User: An exposed helical tyrosine marks this site on an AlpA family transcriptional regulator from Hyphomicrobiales.

The target is: MNSNNTRQMLRTPEAAQYLGISASTMNKLRVYGDGPAFVKLGRTVVYDPVDLNDWLRTNRRTSTSVAA

The starting antibody Fv is: VH: EVQLLESGGGLVQPGGSLRLSCAASGFTFSSHAMSWVRQAPGKGLEWVSSISRNGDSTYYADSVKGRFTISRDNSKNTLYLQMNSLRAEDTAVYYCARGPYSNSPSEEDEDVWGQGTTVTVSS VL: QAVLTQPASLSASPGASASLTCTLRSGISVGDQDIYWYQQKPGSPPQYLLRYASDSDKQQGSGVPSRFSGSKDASANAGILLISGLQSEDEADYYCMIFDETSIVFGGGTKLTVL

Co-folded model of the target and the binder:
């Protein structure tokens, strides 16, 4: 068995947990196109942790105040 | 007061076109995804299309793919639905709806719906 | 093969409770879904009522009375909208909704009559 591939794709509940948000928020983000990149495999959605990390970087904030 | 006001409905023949508009006020429009939902006379609610807050991603129900185009102009706080190749089964009240997700942490996370605009496709 | 199934009608007396069900099709677990509920009165747009995922993850819509609440029945694979202390103004159509993959899906709606 060749075991060189260690990357693991995450289903919605695991991806949401990885981001620290609810699965419900992840579902909304996916339908509205405002969330991390995902892969659709038939009826199944999976996430690459690299894309989750990229999304987190673009959503970093330094204040709880909303920018005007 | 959060408000959504649809316009542009009317009577059109099969094969015709209409462009619906939805004027938004009372919230940060550019922070929300938006949707169109329709309801045929005496029938239930049917999702039509959604668009991301900056317009980069669009989604469509299979029944309207290739015929309808959702768009938005964040400088005018306006959502649009271009409807081409209209069919009798497109007859419905069309509602504009604000998605429950906001990129603004101070805003409520809930849907808001407009009053609707009526589209009638009949020969 | 409807994704969400709701009974077409339900009747209940003023002051009683009504329990409206929203059953998900096989292959979609209610435990994995947020269930959204909407009220629609004749001639008016739908109004958001509430979202329920769990007792610790739920949201009441602005101005929606606490007599409206959500729950789930895992054995029936169903979301539940409970309306207690029924009033005549609760007579309306009620829709459930979920975000299913890249789509929004509504149930067929339940017409609640308050007699």
């Amino acid at each position: 068995m060749n075991s060189n591939n260690t990357r693991q794709m995450l289903r919605t509940p695991e991806a949401a947990q990885y981001l620290g948000i609810s699965a419900s928020t992840m579902n909304k983000l996916r339908v509205y196109g405002d969330g991390p990149a995902f892969v659709k495999l038939g009826r199944t959605v999976v996430y690459d942790p690299v894309d989750l990390n990229d999304w987190l970087r673009t959503n970093r904030r330094t204040s709880t105040s909303v920018a005007a | 007061e959060v408000q959504l006001l649809e316009s542009g409905g009317g009577l059109v023949q099969p094969g015709g076109s209409l462009r619906l508009s939805c004027a938004a006020s009372g919230f940060t429009f550019s922070s929300h995804a938006m949707s169109w939902v329709r309801q045929a006379p005496g029938k239930g609610l049917e999702w039509v299309s959604s668009i991301s807050r900056n317009g980069d991603s669009t989604y469509y129900a299979d029944s309207v793919k290739g015929r309808f185009t959702i768009s938005r102009d964040n400088s005018k706080n306006t959502l649009y639905l271009q409807m081409n190749s209209l069919r009798a089964e497109d007859t419905a009240v069309y509602y504009c709806a604000r998605g429950p997700y906001s990129n603004s942490p101070s805003e409520e996370d809930e849907d808001v719906w407009g009053q609707g605009t009526t589209v009638t496709v009949s020969s | 093969q409807a994704v969400l199934t709701q009974p077409a009608s339900l009747s209940a007396s003023p002051g009683a409770s009504a329990s409206l069900t929203c059953t998900l099709r096989s292959g979609i677990s209610v435990g994995d879904q947020d269930i959204y509920w909407y009220q629609q009165k004749p001639g008016s747009p739908p109004q958001y009522l509430l979202r329920y995922a769990s007792d610790s993850d739920k949201q009441q819509g602005s101005g929606v009375p606490s007599r409206f609440s959500g729950s789930k029945d895992a054995s029936a694979n169903a979301g539940i909208l409970l309306i207690s202390g029924l009033q005549s103004e609760d007579e309306a159509d009620y829709y459930c909704m979920i975000f299913d993959e890249t789509s929004i899906v509504f149930g067929g709606g339940t017409k609640l009559t308050v007699l």

How do they meet?

Model: Every structure and binding effect here is computed, and however reasonable it looks, none is measured. With each chain numbered sequentially, target Y32 lies against heavy-chain A33 and P100 and light-chain F99. Its neighbour V31 meets that same F99 and heavy-chain Y59. Heavy-chain R53 and D109 form salt bridges with target D34 and K28, respectively.

User: What happens in the first trial, heavy-chain P105E with light-chain D57G?

Model: Affinity is expected to stay about the same, so the starting design remains the current lead. The CDR-H3 proline only grazes target R61 and T64, and glutamate finds no lasting partner. The CDR-L2 position makes no stable contact either way.

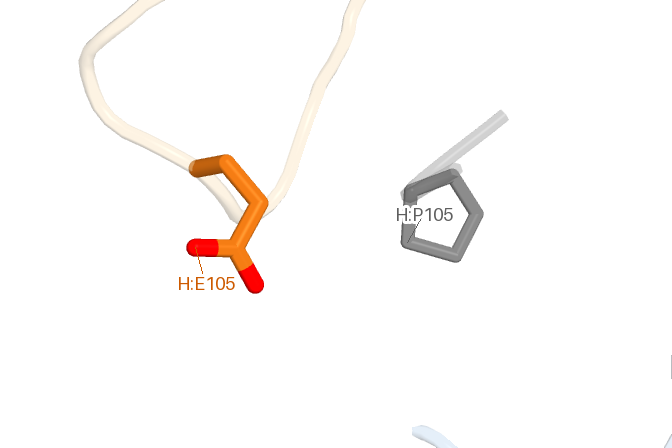
Heavy-chain P105E, with the old side chain gray and the new orange; target residues, blue in close-ups, are too distant to appear. Dashes in these pictures mark polar contacts in a single prediction; the text follows the consensus of the predictions, so the two can differ.

User: And heavy-chain G99A with light-chain S103G?

Model: This pair is expected to enhance affinity and becomes the current lead. In CDR-H3, alanine's methyl group rests against target Y32, which glycine only brushed. In CDR-L3, position 103 still skims target V31, while light-chain E101 gains contact with target V45. This trial alone cannot divide the credit.

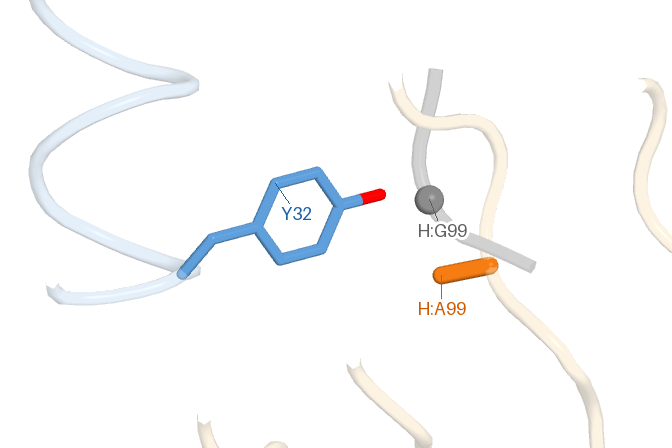
Heavy-chain G99A beside target Y32.

User: What about heavy-chain A99F and Y101A?

Model: Little change in affinity is predicted, and neither is kept. Phenylalanine maintains contact with target Y32, but trimming heavy-chain Y101 removes its packing there and its hydrogen bond to target D34. One mutation might offset the other.

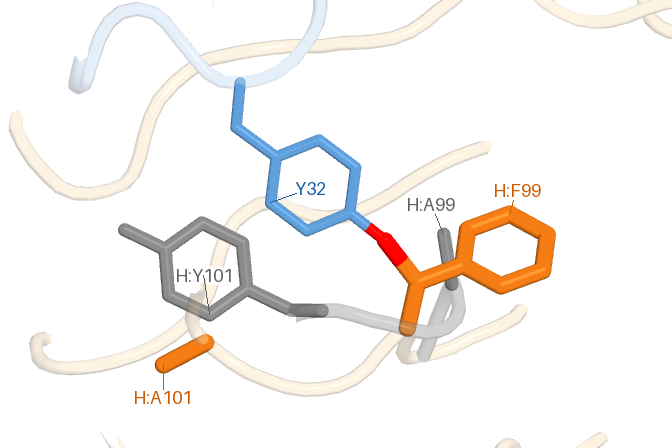
Heavy-chain A99F and Y101A with target Y32.

User: How do heavy-chain S50R and light-chain T102Y fare?

Model: They are expected to reduce affinity and are dropped. The original residues lightly touch target V31 and R43, respectively. Larger side chains may crowd the interface, but the mutant cannot be placed reliably enough to tell.

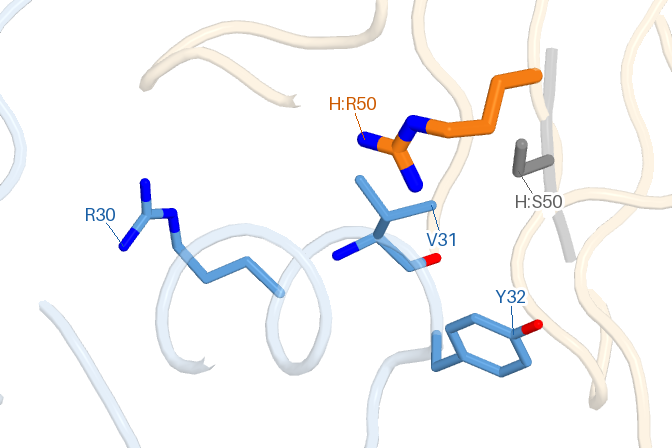
Heavy-chain S50R with target R30, V31 and Y32.

User: What follows from light-chain D34E and I104Y?

Model: Reduced affinity is expected, so the current lead stands. There, light-chain D34 in CDR-L1 has a backbone hydrogen bond with target S24 and a salt bridge to K28, while light-chain I104 sits against target V31. Both replacements are larger and may fit poorly, though the resulting binding arrangement is uncertain.

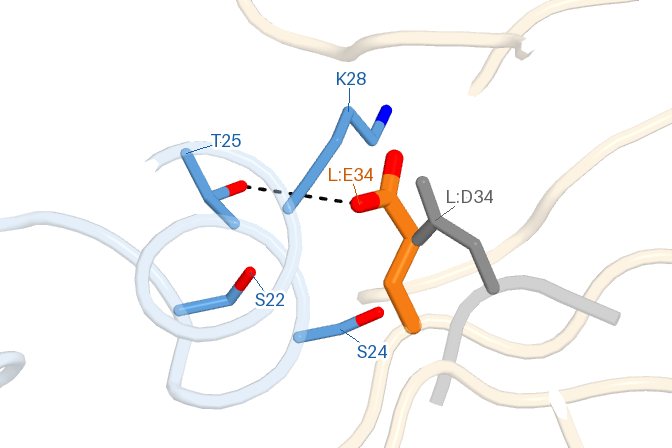
Light-chain D34E with target S22, S24, T25 and K28.

User: And heavy-chain D109E alone?

Model: It is expected to leave affinity essentially unchanged and is not adopted. In this background, neither acidic side chain holds a steady contact from CDR-H3 to the target.

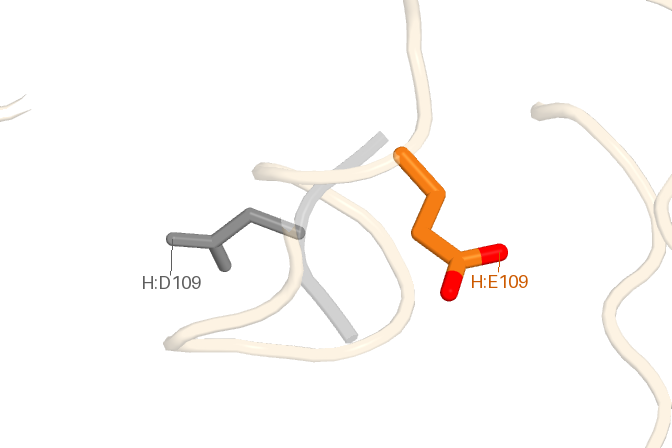
Heavy-chain D109E, with no target residue near enough to draw.

User: What do light-chain D34Q and G103L do?

Model: Together they are expected to reduce affinity, and both are discarded. Glutamine lacks the charge that pairs with target K28, and leucine adds bulk near target V31. Either could matter, but there is no dependable structure to show how.

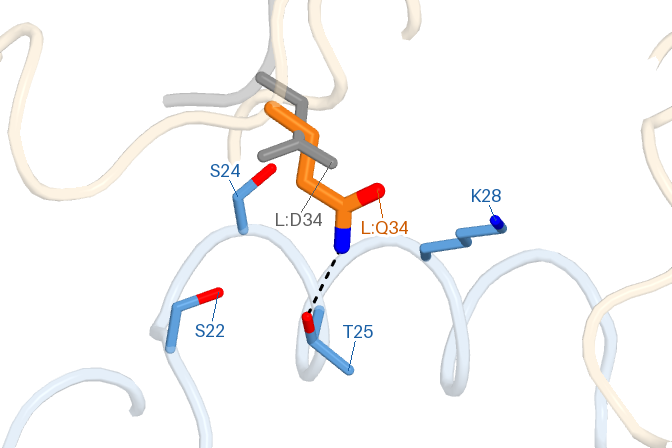
Light-chain D34Q with target S22, S24, T25 and K28.

User: How about light-chain D32G?

Model: Predicted affinity hardly moves, so the current lead stays. A glancing contact between CDR-L1 and target S24 becomes a hydrogen bond between their backbones, without evident benefit.

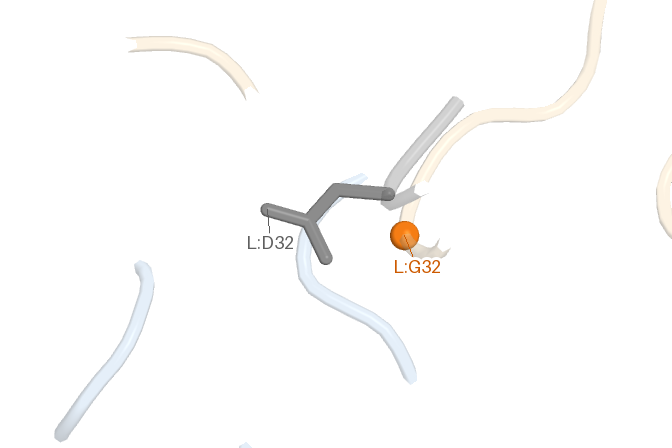
Light-chain D32G, shown without target residues.

User: And light-chain G103V?

Model: This mutation is expected to reduce affinity and is set aside. Glycine lies just within reach of target V31, so a branched side chain may lack room. That is an inference, since the mutant's placement is unreliable.

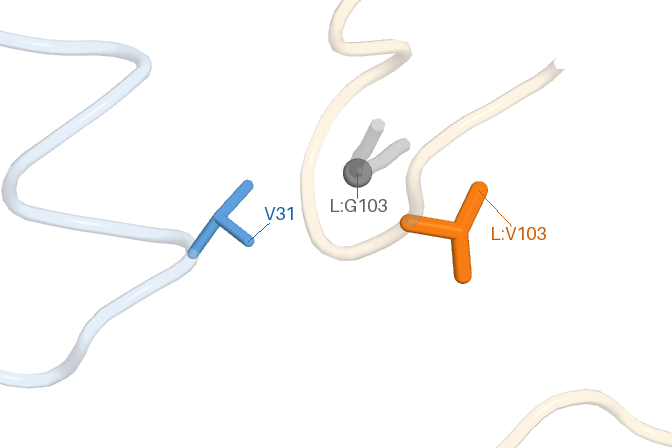
Light-chain G103V beside target V31.

User: What does heavy-chain S57K do?

Model: It is expected to enhance affinity greatly and joins the current lead. Serine in CDR-H2 only brushes target G33, whereas the longer lysine lies against it, plausibly because glycine leaves the backbone accessible. Heavy-chain S50 also settles against target V31. Target K28 gains a salt bridge with heavy-chain D109 while losing its bonds to light-chain D34 and Y36.

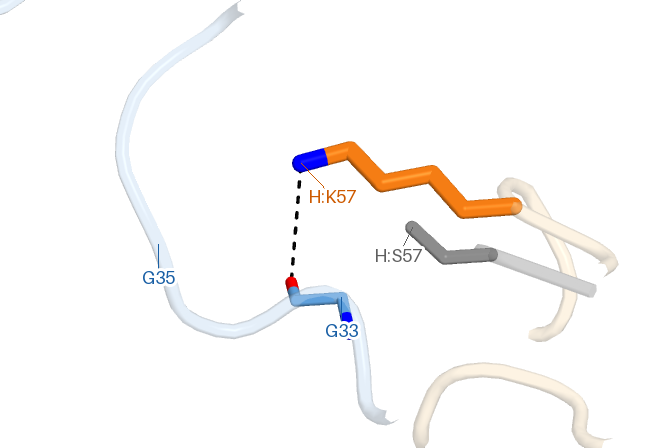
Heavy-chain S57K with target G33 and G35.

User: What about heavy-chain A99G with N103D?

Model: No real shift in affinity is expected, and neither is carried forward. Glycine loosens the contact with target Y32, and aspartate loses a faint one with target R61. Heavy-chain S50 now reaches target Y32, perhaps compensating, so the alanine appears dispensable here.

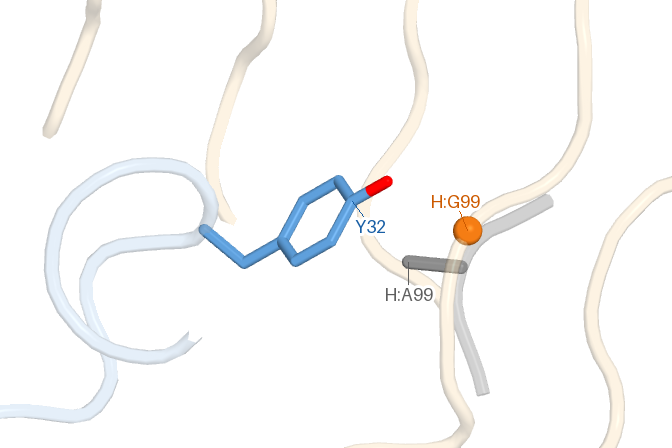
Heavy-chain A99G beside target Y32.

User: And heavy-chain H32Y with D109E?

Model: Enhanced affinity is expected, making this the current lead. Heavy-chain position 32, in CDR-H1, has no lasting target contact before or after, and D109E gives up the salt bridge to target K28, so direct contacts do not explain the gain. Heavy-chain Y101, however, now nestles against target K28 and Y32 and hydrogen-bonds to D34, suggesting an indirect adjustment of CDR-H3. D109E was neutral earlier, but in another background, so neither mutation gets sole credit.

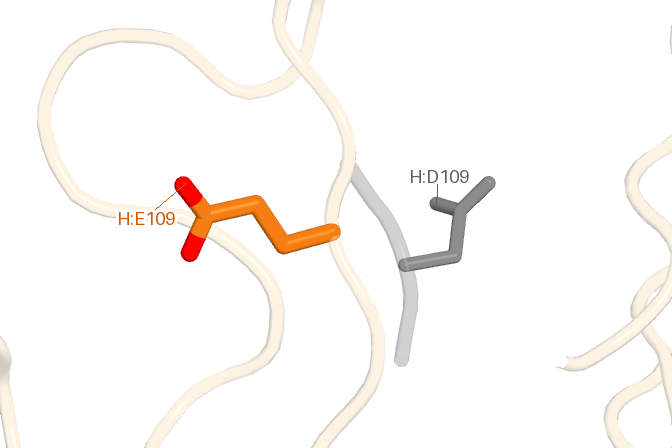
Heavy-chain D109E, with no target residue within drawing range.

User: What comes of heavy-chain A99L with light-chain G103S?

Model: The combination is expected to reduce affinity sharply and is rejected. The binder shifts, leucine only grazes target Y32, and serine loses glycine's faint touch on V31. Heavy-chain W47 and S50 come away from target V31, and heavy-chain P100 from target Y32. A new salt bridge between light-chain E101 and target R30 apparently cannot compensate.

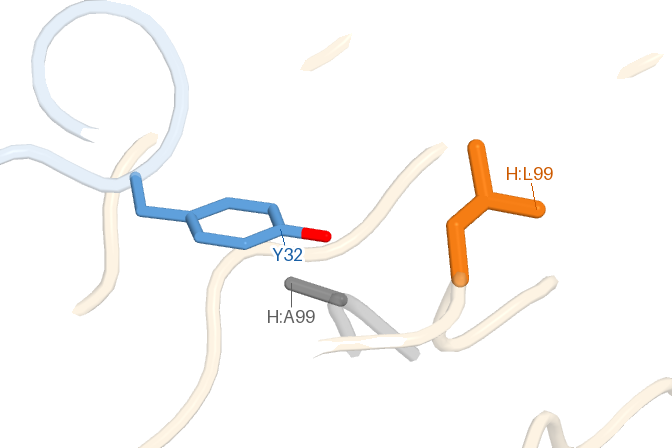
Heavy-chain A99L beside target Y32.

User: And light-chain G103S by itself?

Model: Even alone it is expected to reduce affinity greatly, so glycine stays. Serine still skims target V31, but heavy-chain W47 and S50 lose their packing there, and light-chain E101 loses its hydrogen bond to target T12. Together with the valine and leucine results, this suggests that glycine's tiny size or backbone freedom lets the two chains close around target V31.

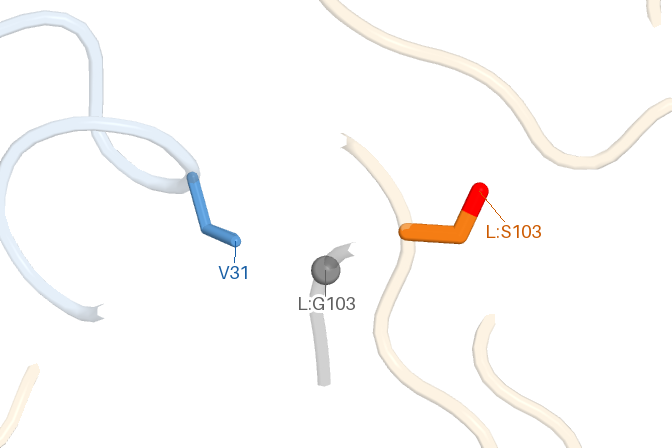
Light-chain G103S beside target V31.

User: How do light-chain D34S and I104R compare?

Model: A large reduction in affinity is predicted, leaving the current lead in place. Serine keeps the backbone hydrogen bond with target S24 but loses the packing. Arginine trades isoleucine's nonpolar contact with target V31 and Y32 for a hydrogen bond to Y32, and heavy-chain W47 parts from target V31. A charge probably suits this hydrophobic patch poorly, though the trial does not isolate it.

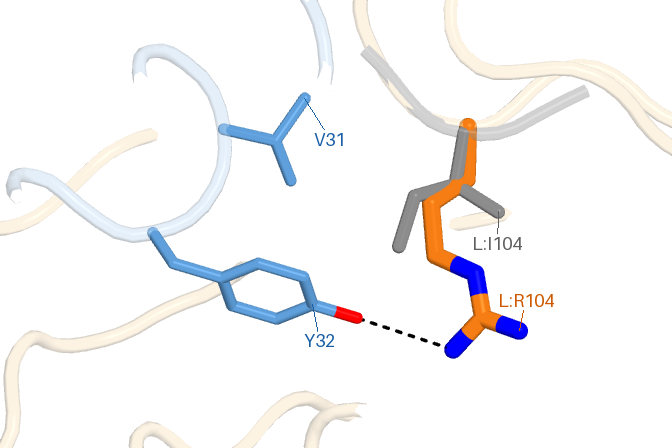
Light-chain I104R with target V31 and Y32.

User: What about heavy-chain A99L with P105W?

Model: These are expected to reduce affinity substantially and are not kept. Proline rests on target T25 and L29, whereas tryptophan meets W55 and N59 instead. Leucine again makes scant contact with target Y32, and the surrounding packing on V31 and Y32 loosens. Either mutation may be responsible, and size alone is a poor explanation at position 99, since phenylalanine was tolerated alongside Y101A.

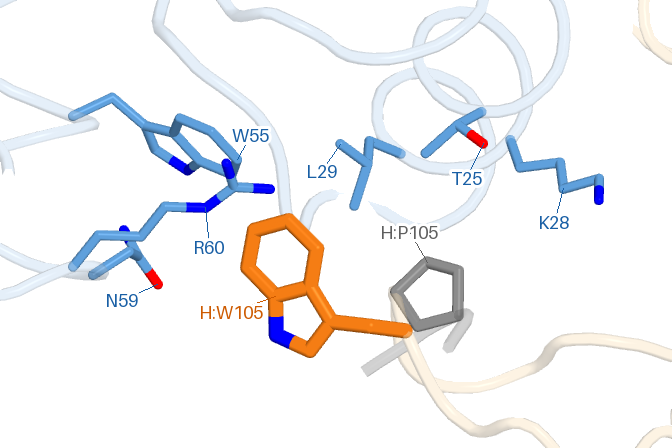
Heavy-chain P105W with target residues including T25, L29, W55 and N59.

User: Which design comes out best overall?

Model: It carries heavy-chain H32Y, S57K, G99A and D109E with light-chain S103G. Together these are expected to enhance affinity greatly over the start, and the interface is modelled with confidence.

Its sequence is: VH: EVQLLESGGGLVQPGGSLRLSCAASGFTFSSYAMSWVRQAPGKGLEWVSSISRNGDKTYYADSVKGRFTISRDNSKNTLYLQMNSLRAEDTAVYYCARAPYSNSPSEEEEDVWGQGTTVTVSS VL: QAVLTQPASLSASPGASASLTCTLRSGISVGDQDIYWYQQKPGSPPQYLLRYASDSDKQQGSGVPSRFSGSKDASANAGILLISGLQSEDEADYYCMIFDETGIVFGGGTKLTVL

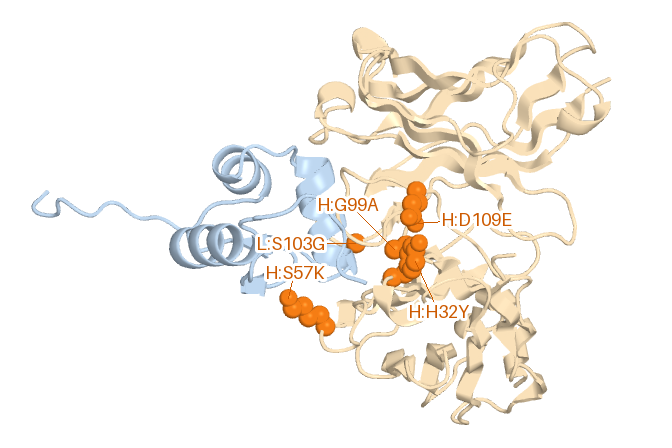
The final complex, with the target pale blue, the binder pale orange and side chains that differ from the start as orange spheres.

User: So what does this target want from a binder?

Model: The predictions favor a snug, largely nonpolar enclosure for target V31 and Y32. Heavy-chain W47, S50 and Y59 surround the valine, heavy-chain A33, A99, P100 and Y101 meet the tyrosine, and light-chain F99 and I104 span both. The clearest individual preferences are glycine at light-chain 103 and lysine at heavy-chain 57, reaching target G33. At the rim, the favored design keeps positive heavy-chain R53 opposite target D34, and light-chain D34 against target S24.

The predictions argue against adding a side chain at light-chain 103. Less certainly, because the evidence comes from pairs, they disfavor replacing light-chain D34, T102 or I104, or introducing heavy-chain R50, L99 or W105. New polar contacts do not appear to repay lost packing around target V31 and Y32.